Researcher: The target is the DNA mimic protein DMP19 C-terminal domain-containing protein from Gammaproteobacteria: MAQEYPASYDAVSEKYEAVGFSNLSEKEQAIYTIWWLEAEVNNGGFHQYFWNSSGDHAAFALKSLNNIGATKTASLLQQAIDVAFNGKLPESRLERQNHLKIDEVSKMDKLGDLDSEFYEYSENFYEMLDAYVAK

The starting antibody Fv, numbered sequentially along each chain, is: VH: QVQLQESGPGLVKPSQTLSLTCSFSGFSLSTSPVTVGWIRQPSGKGLEWLAHIIYNNSKRYNPSLKSRLTISKDTSKNQVSLKITSVTAADTAVYFCARYDFGNRRFDSWGQGTLVTVSS VL: DIQMTQSTSSLSASVGDRVTITCRASQSIHKLLNWYQQKPGKAVKLLIYWASNLQSGVPSRFSGSGSGTDYTLTISSLQQEDFATYFCQQSLRYPYTFGQGTKLEIK

Structure prediction before any mutation:
Amino acid sequence: MAQEYPASYDAVSEKYEAVGFSNLSEKEQAIYTIWWLEAEVNNGGFHQYFWNSSGDHAAFALKSLNNIGATKTASLLQQAIDVAFNGKLPESRLERQNHLKIDEVSKMDKLGDLDSEFYEYSENFYEMLDAYVAK
Amino acid sequence: QVQLQESGPGLVKPSQTLSLTCSFSGFSLSTSPVTVGWIRQPSGKGLEWLAHIIYNNSKRYNPSLKSRLTISKDTSKNQVSLKITSVTAADTAVYFCARYDFGNRRFDSWGQGTLVTVSS
Amino acid sequence: DIQMTQSTSSLSASVGDRVTITCRASQSIHKLLNWYQQKPGKAVKLLIYWASNLQSGVPSRFSGSGSGTDYTLTISSLQQEDFATYFCQQSLRYPYTFGQGTKLEIK
Repeated sequence: MAQEYPASYDAVSEKYEAVGFSNLSEKEQAIYTIWWLEAEVNNGGFHQYFWNSSGDHAAFALKSLNNIGATKTASLLQQAIDVAFNGKLPESRLERQNHLKIDEVSKMDKLGDLDSEFYEYSENFYEMLDAYVAK
Repeated sequence: QVQLQESGPGLVKPSQTLSLTCSFSGFSLSTSPVTVGWIRQPSGKGLEWLAHIIYNNSKRYNPSLKSRLTISKDTSKNQVSLKITSVTAADTAVYFCARYDFGNRRFDSWGQGTLVTVSS
Repeated sequence: DIQMTQSTSSLSASVGDRVTITCRASQSIHKLLNWYQQKPGKAVKLLIYWASNLQSGVPSRFSGSGSGTDYTLTISSLQQEDFATYFCQQSLRYPYTFGQGTKLEIK
């Protein structure tokens, strides 16, 4: 299934580099965080997403997915948080990485199942994001 | 020190299954935030990514070859294996295994490659 | 799939020259672009990742730049050991794809 990236991501990324995340508007933050969620999960699953700095914004990405109506994708992200961190996102990247180093077969299998569901792209969340941003 | 080494049959007859093994040291697939993948290079041609296996047993395959590829791991032996079924002369190539560091999205360590020739 | 194109298949230069190798993606890859060096009979070596970051142990004469669809690898002062084929690779999304390579030959 072809996925179209938001046309405005490049501009948001440039602004992020200039002023940082907190100085982006709410809609710009939604573009940035949903784009990185998709990019990281596409590349190496939810484990990669949480391992990398993109995971710093996982709570915001979850809120943004619900705000744009992407409830299937939001449910996948919530389930991934539940599996990896027992529903409590660590405050720091280092702590997320420490949680992910624990080698439990059932945890790894459950994250893999969620990755497989995400890879079906059953919800066109970029289209929903574009519609939300246009309002 | 990270090292990867490929081993394979050297010569395979058409229609048979090609089996390759990547043995590695200096990291563990079960606890490290890395993957191991396979890339091949036919003579005089570019590099073609084939497959990788990630820490949670998820597997990704090049869509053009997906029906013929099987990747697997043996974490206790630090090995990743690739099988390619129904080989033809088009599968003659140097086969590399490489570690993918998904923190920085790069193939940061490669084996020296092993030549596999499919006689036709 | 994202297509990666290196328009120059071979390039001749002399020791000491500044060399630029280019790579174009079929769509924006947002600086998620790596450069590799390949010499016959040797393991492939990572030079540059994320368009411009120098891999540890790689000489500082190598540098990378670019954004969007257009990327370059530069060797500021070519050395004898830089004879090799250079490949770009996008790391934005599966399947990972490589440019066809640019072979650098010393005159």

Modeller: Every structure here is a model, and every binding outcome is predicted from those models rather than measured.

Researcher: Imagine a candidate that differs from the start, our first reference, only by heavy R60I. The arginine hydrogen-bonds to the backbone of target N42 and rests against target Y119. How would affinity compare?

Modeller: Predicted affinity is lower than the reference's. The isoleucine cannot be placed reliably, but its side chain has no hydrogen-bond donor, which may explain the loss.

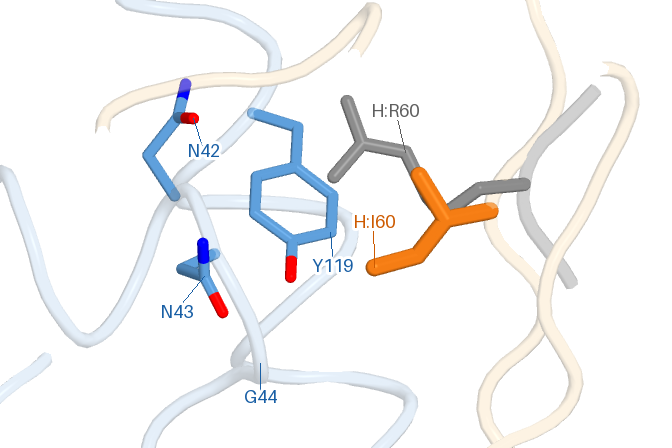
Heavy R60I near target N42, N43, G44 and Y119, with the old side chain gray, the new one orange and target residues blue. Throughout, dashed lines are the polar contacts of just the one model drawn; the text counts only contacts that most of the models share.

Researcher: Do heavy S58G and N104F together damage the interface? The serine grazes target G112 and D115, while the asparagine has no consistent partner.

Modeller: No, binding likely holds, and the reference stays. Neither new residue settles against the target, and heavy N56 loses its hydrogen bond to target D115 at no apparent cost.

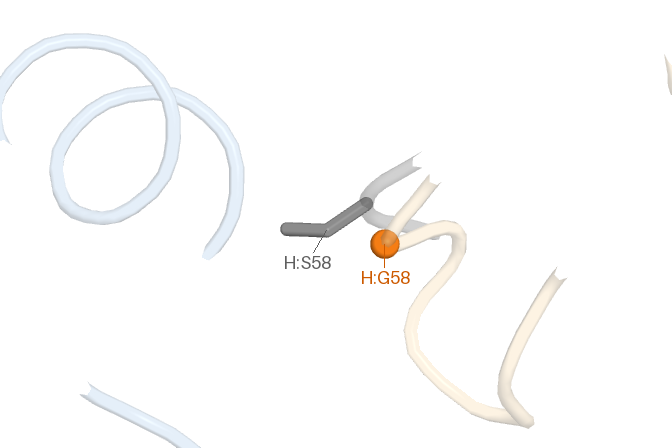
Heavy S58G, with the old binder overlaid on the new pose and no target residue near enough to draw.

Researcher: Would you expect heavy R60T, replacing the arginine that meets target N42 and Y119, to help engagement?

Modeller: No, it is predicted to hinder engagement. The threonine's position is uncertain. Although it can donate a hydrogen bond, it is probably too short to reach where arginine does.

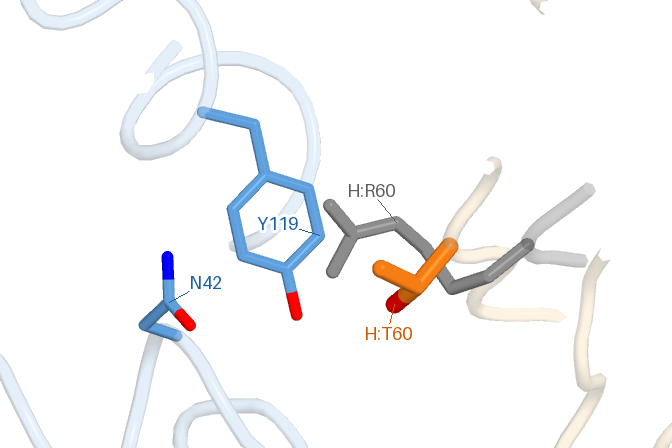
Heavy R60T near target N42 and Y119.

Researcher: Categorise heavy R60D with heavy F102E. Besides that same arginine, this replaces a phenylalanine that lies against target H47, Q48 and W51 and bonds through its backbone to target N52.

Modeller: Strongly affinity-reducing, by prediction. Neither acid has a dependable modelled position. Losing arginine's reach and an aromatic surface together could be costly, but the two effects cannot be separated here.

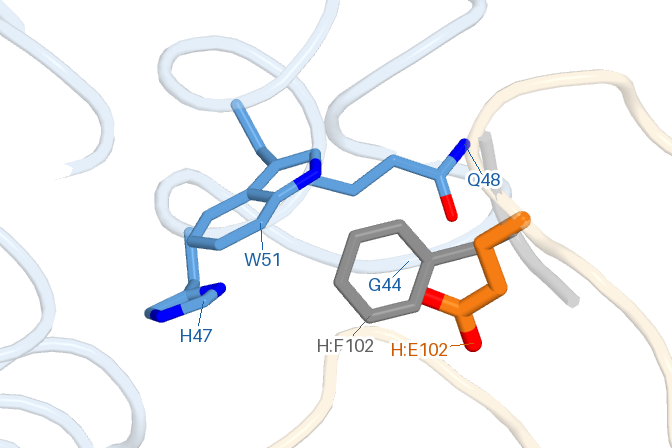
Heavy F102E near target G44, H47, Q48 and W51.

Researcher: Suppose the only mutation is heavy S30R, where serine just brushes target D103. How would affinity compare?

Modeller: Predicted affinity is comparable, so serine stays. The arginine forms a salt bridge with target D103. Elsewhere, heavy I54 meets target G44 and light H30 bonds to target Y5, while light Y94 loses its backbone bond to target N42. A peripheral salt bridge may barely repay the cost of shedding water.

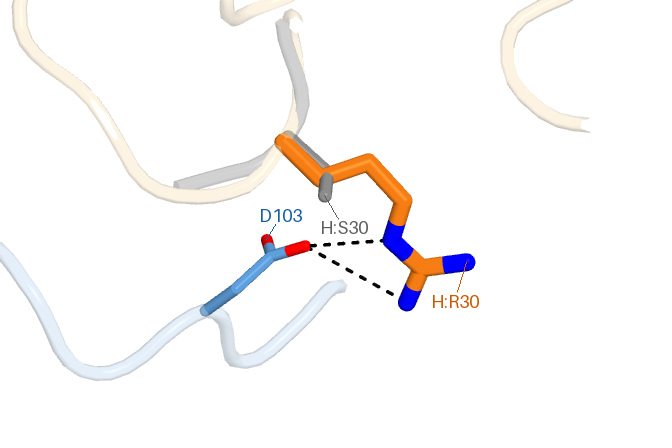
Heavy S30R near target D103.

Researcher: Does heavy R60L with heavy R105K harm the interface? The first arginine meets target N42 and Y119. The second bonds to the target's A39 backbone, pairs with its E40 and leans on its N43.

Modeller: Yes, binding likely suffers. Leucine still touches target Y119 and lysine keeps the salt bridge, but neither bonds to the target backbone. Heavy N56 also lets go of target D115. These losses may outweigh new light-chain contacts with target N42 and N43.

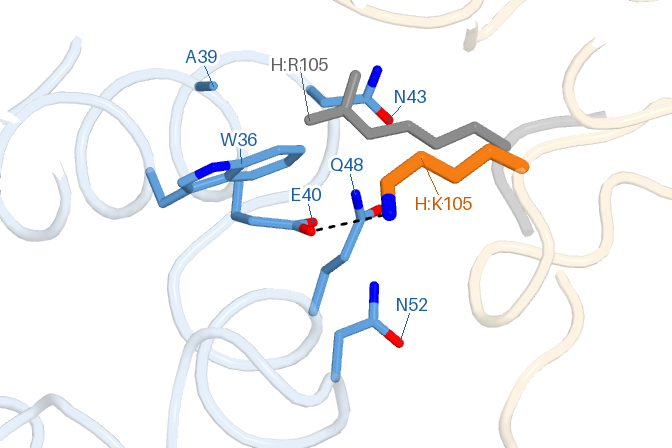
Heavy R105K near target W36, A39, E40, N43, Q48 and N52.

Researcher: Would heavy R105W help, replacing that arginine beside target A39, E40 and N43?

Modeller: Yes, it is predicted to help greatly, and this candidate becomes the reference. The tryptophan, in CDR-H3, lies across target W36, A39, E40 and N43. Covering this helical surface with a broad ring seems worth more than the arginine's polar bonds and the heavy N56 bond to target D115, which also goes.

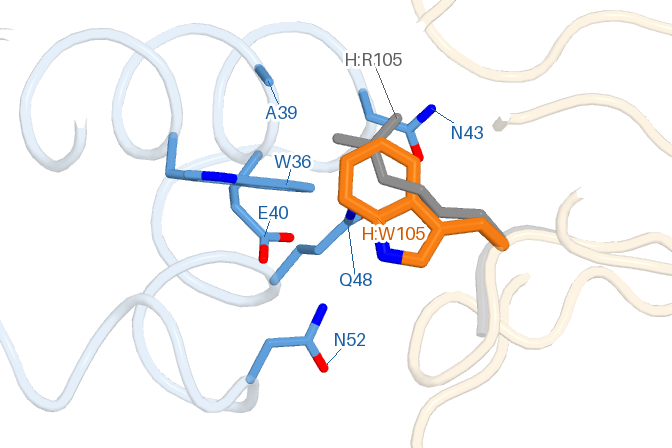
Heavy R105W near target W36, A39, E40, N43, Q48 and N52.

Researcher: How would you categorise heavy W105K, which puts lysine where the ring covers that helix?

Modeller: Strongly affinity-reducing in the predictions. Lysine restores the salt bridge to target E40 but gives up the packing, suggesting that charge pairing is a poor substitute for surface coverage here.

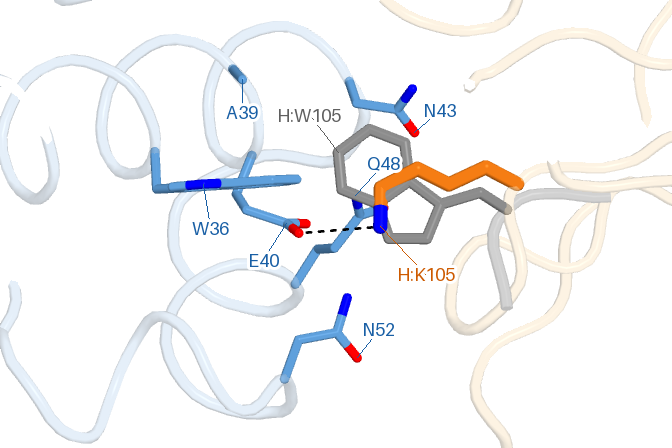
Heavy W105K near target W36, A39, E40, N43, Q48 and N52.

Researcher: Picture the reference with light H30Y and Y94F. The histidine touches target Y9 and W35 and hydrogen-bonds to target D10, while the tyrosine's backbone bonds to target N42. How does affinity compare?

Modeller: Predicted affinity is higher, and both mutations enter the reference. Light Y30 keeps the hydrogen bond and nestles among target Y5, Y9, D10 and W35, while light F94 keeps the backbone bond. Heavy N56 and S58 also gain contact with target D115. The larger ring at light 30 may fill the aromatic patch better, though neither mutation is tested alone.

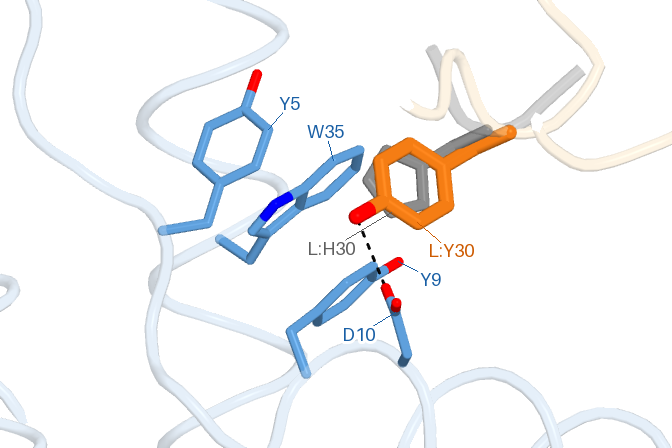
Light H30Y near target Y5, Y9, D10 and W35.

Researcher: Can you tell whether heavy W105H with light Q27Y damages the interface? The tryptophan covers target W36, A39, E40 and N43, and the glutamine only skims target Y5.

Modeller: Yes, binding likely suffers badly. Histidine hydrogen-bonds to target E40 and Q48, and tyrosine settles against target Y5. The likelier culprit is the lost tryptophan packing, as with lysine, although the light-chain mutation could contribute.

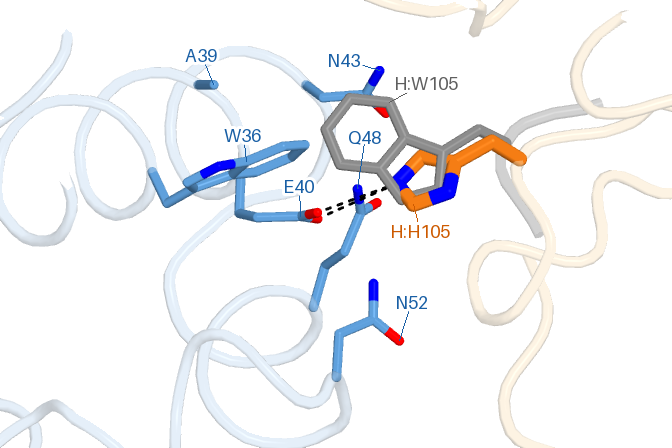
Heavy W105H near target W36, A39, E40, N43, Q48 and N52.

Researcher: Would you expect heavy H52R with heavy G103E to help? The histidine scarcely reaches target N43, and the glycine only grazes target N52.

Modeller: Yes, the pair is expected to help, and it joins the reference. Heavy R52 hydrogen-bonds to the target's N43 backbone and Y119. Heavy E103 rests on and bonds to target W51, and forms a salt bridge with target R93. Both longer side chains appear to span gaps to polar partners, so neither gets sole credit.

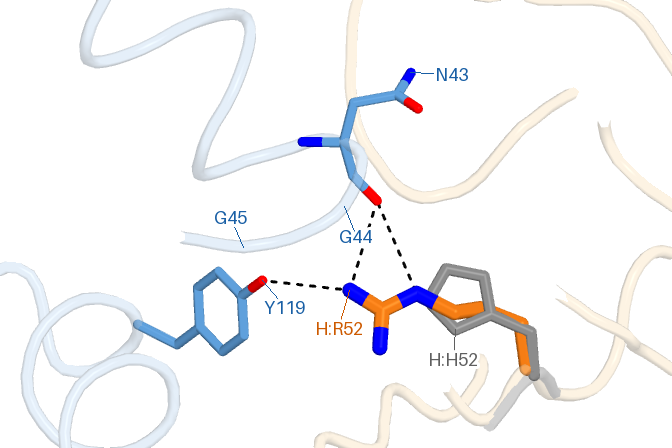
Heavy H52R near target N43, G44, G45 and Y119.

Researcher: Categorise heavy F102N with heavy W105R. The phenylalanine sits against target H47, Q48 and W51, and the tryptophan against target W36, A39, E40 and N43.

Modeller: Affinity-reducing, as computed. Asparagine bonds to target Q48 and keeps the backbone bond to target N52, but leaves target H47 and W51. Arginine recovers its original contacts. Polar bonds again seem not to compensate for aromatic packing, though the asparagine's own effect is unknown.

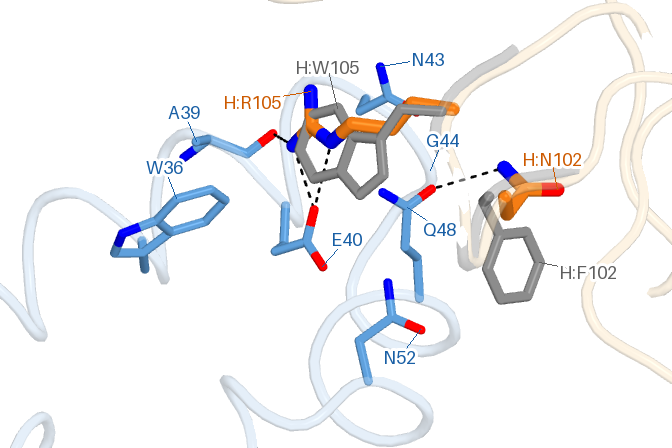
Heavy W105R and F102N near target W36, A39, E40, N43, G44, Q48 and N52.

Researcher: Imagine only heavy R60N, where arginine still bonds to the target's N42 backbone and touches its Y119. How would affinity compare?

Modeller: It is predicted to be lower than the reference's. Asparagine keeps the contact with target Y119 but loses the backbone bond, and contacts gained elsewhere do not make up for it. That points to arginine's combination of length and hydrogen-bond donors.

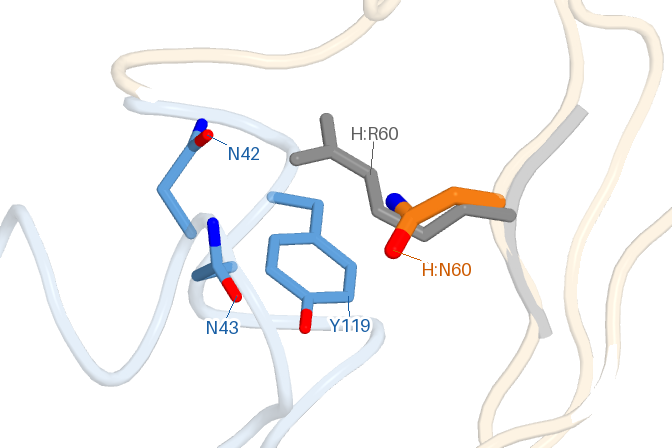
Heavy R60N near target N42, N43 and Y119.

Researcher: Does heavy S30W damage the interface? In this reference the serine makes only glancing contact with target K101.

Modeller: No, binding likely holds, and the reference is unchanged. Tryptophan merely brushes target D103 and V105. This CDR-H1 position probably lies too far out for a large ring to become buried.

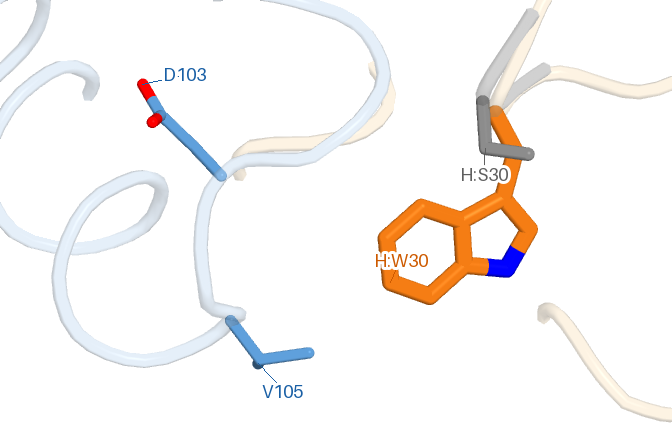
Heavy S30W near target D103 and V105.

Researcher: Would heavy I54V help engagement? The isoleucine rests on target G44.

Modeller: No, predicted engagement seems unaffected, so isoleucine stays. Valine touches target H47 instead, perhaps exchanging one small packing contact for another of similar value.

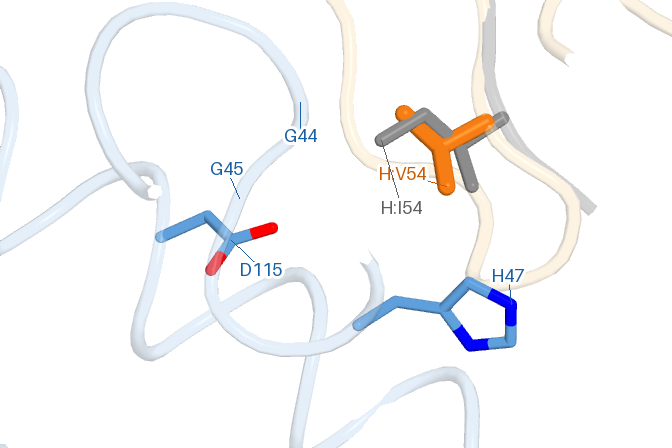
Heavy I54V near target G44, G45, H47 and D115.

Researcher: How would you class heavy F102Y with light Y96Q? The phenylalanine contacts target H47, Q48 and W51, and the light-chain tyrosine touches and hydrogen-bonds to target N43.

Modeller: Affinity-neutral in the predictions, and neither is carried forward. Heavy Y102 stays against target H47 and Q48 and bonds to that histidine, but leaves target W51. Light Q96 hardly reaches target N43. Gains and losses may cancel, or both mutations may be mild.

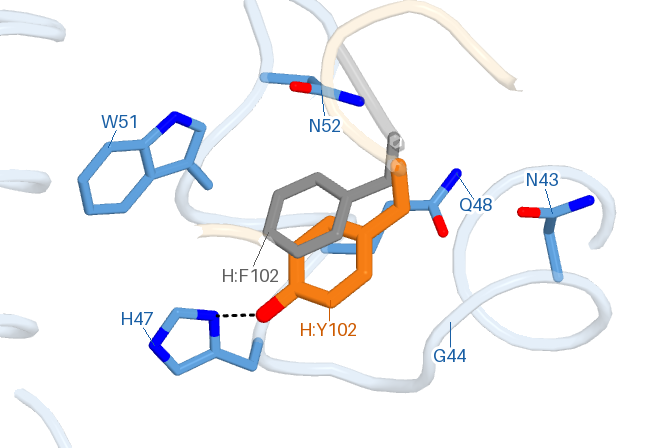
Heavy F102Y near target N43, G44, H47, Q48, W51 and N52.

Researcher: Consider a candidate with heavy Y100S and light S91L. The tyrosine lies against target N43 and hydrogen-bonds to it, and the serine's backbone bonds to it too. How does affinity compare?

Modeller: Predicted affinity is lower. Heavy S100 makes no lasting contact, and light L91 only skims target N43. Heavy E103 also loses target W51, and light Y30 its bond to target D10. Loosening the grip on target N43 may unsettle the wider interface, with either mutation or both responsible.

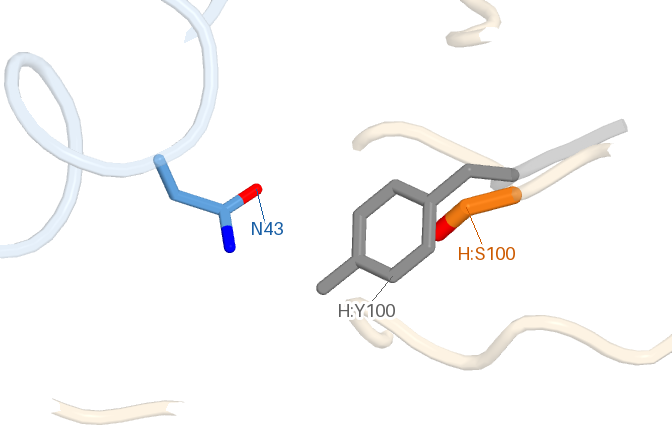
Heavy Y100S near target N43.

Researcher: Which candidate ranks best overall?

Modeller: The one carrying heavy H52R, G103E and R105W with light H30Y and Y94F. It is predicted to bind far better than the start, and its interface is modelled with confidence: VH: QVQLQESGPGLVKPSQTLSLTCSFSGFSLSTSPVTVGWIRQPSGKGLEWLARIIYNNSKRYNPSLKSRLTISKDTSKNQVSLKITSVTAADTAVYFCARYDFENWRFDSWGQGTLVTVSS VL: DIQMTQSTSSLSASVGDRVTITCRASQSIYKLLNWYQQKPGKAVKLLIYWASNLQSGVPSRFSGSGSGTDYTLTISSLQQEDFATYFCQQSLRFPYTFGQGTKLEIK

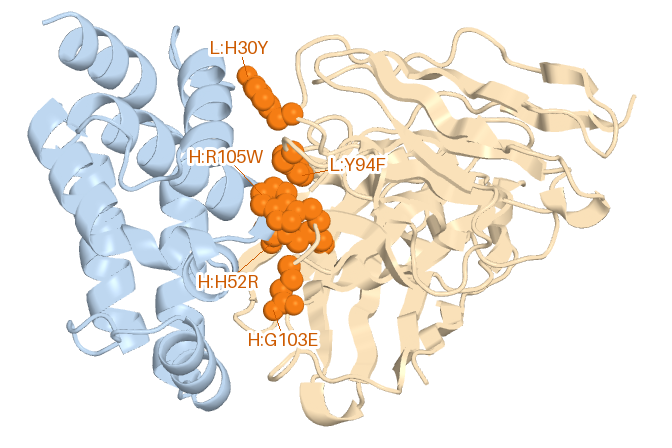
The whole final complex, with the target pale blue, the binder pale orange and side chains that differ from the start as orange spheres.

Researcher: What does this target want from a binder?

Modeller: The predictions favor aromatic packing around a hydrogen-bonded centre at target N42 and N43. The clearest preferences are tryptophan at heavy 105, covering the target helix from W36 to N43, and arginine at heavy 60, reaching the target's N42 backbone.

Paired mutations give less specific support to the rest: heavy Y100 and light S91 holding target N43, a ring at heavy 102 against target H47 and Q48, and tyrosine at light 30 in the target's aromatic patch. They also favor long charged side chains, with heavy R52 reaching target N43 and Y119, and heavy E103 reaching target W51 and R93.

Heavy 30, 54, 58 and 104 tolerate the substitutions tried without a predicted gain. The predictions argue against shortening heavy 60, trading the ring at heavy 105 for a charged or smaller polar side chain, and stripping away the contacts around target N43.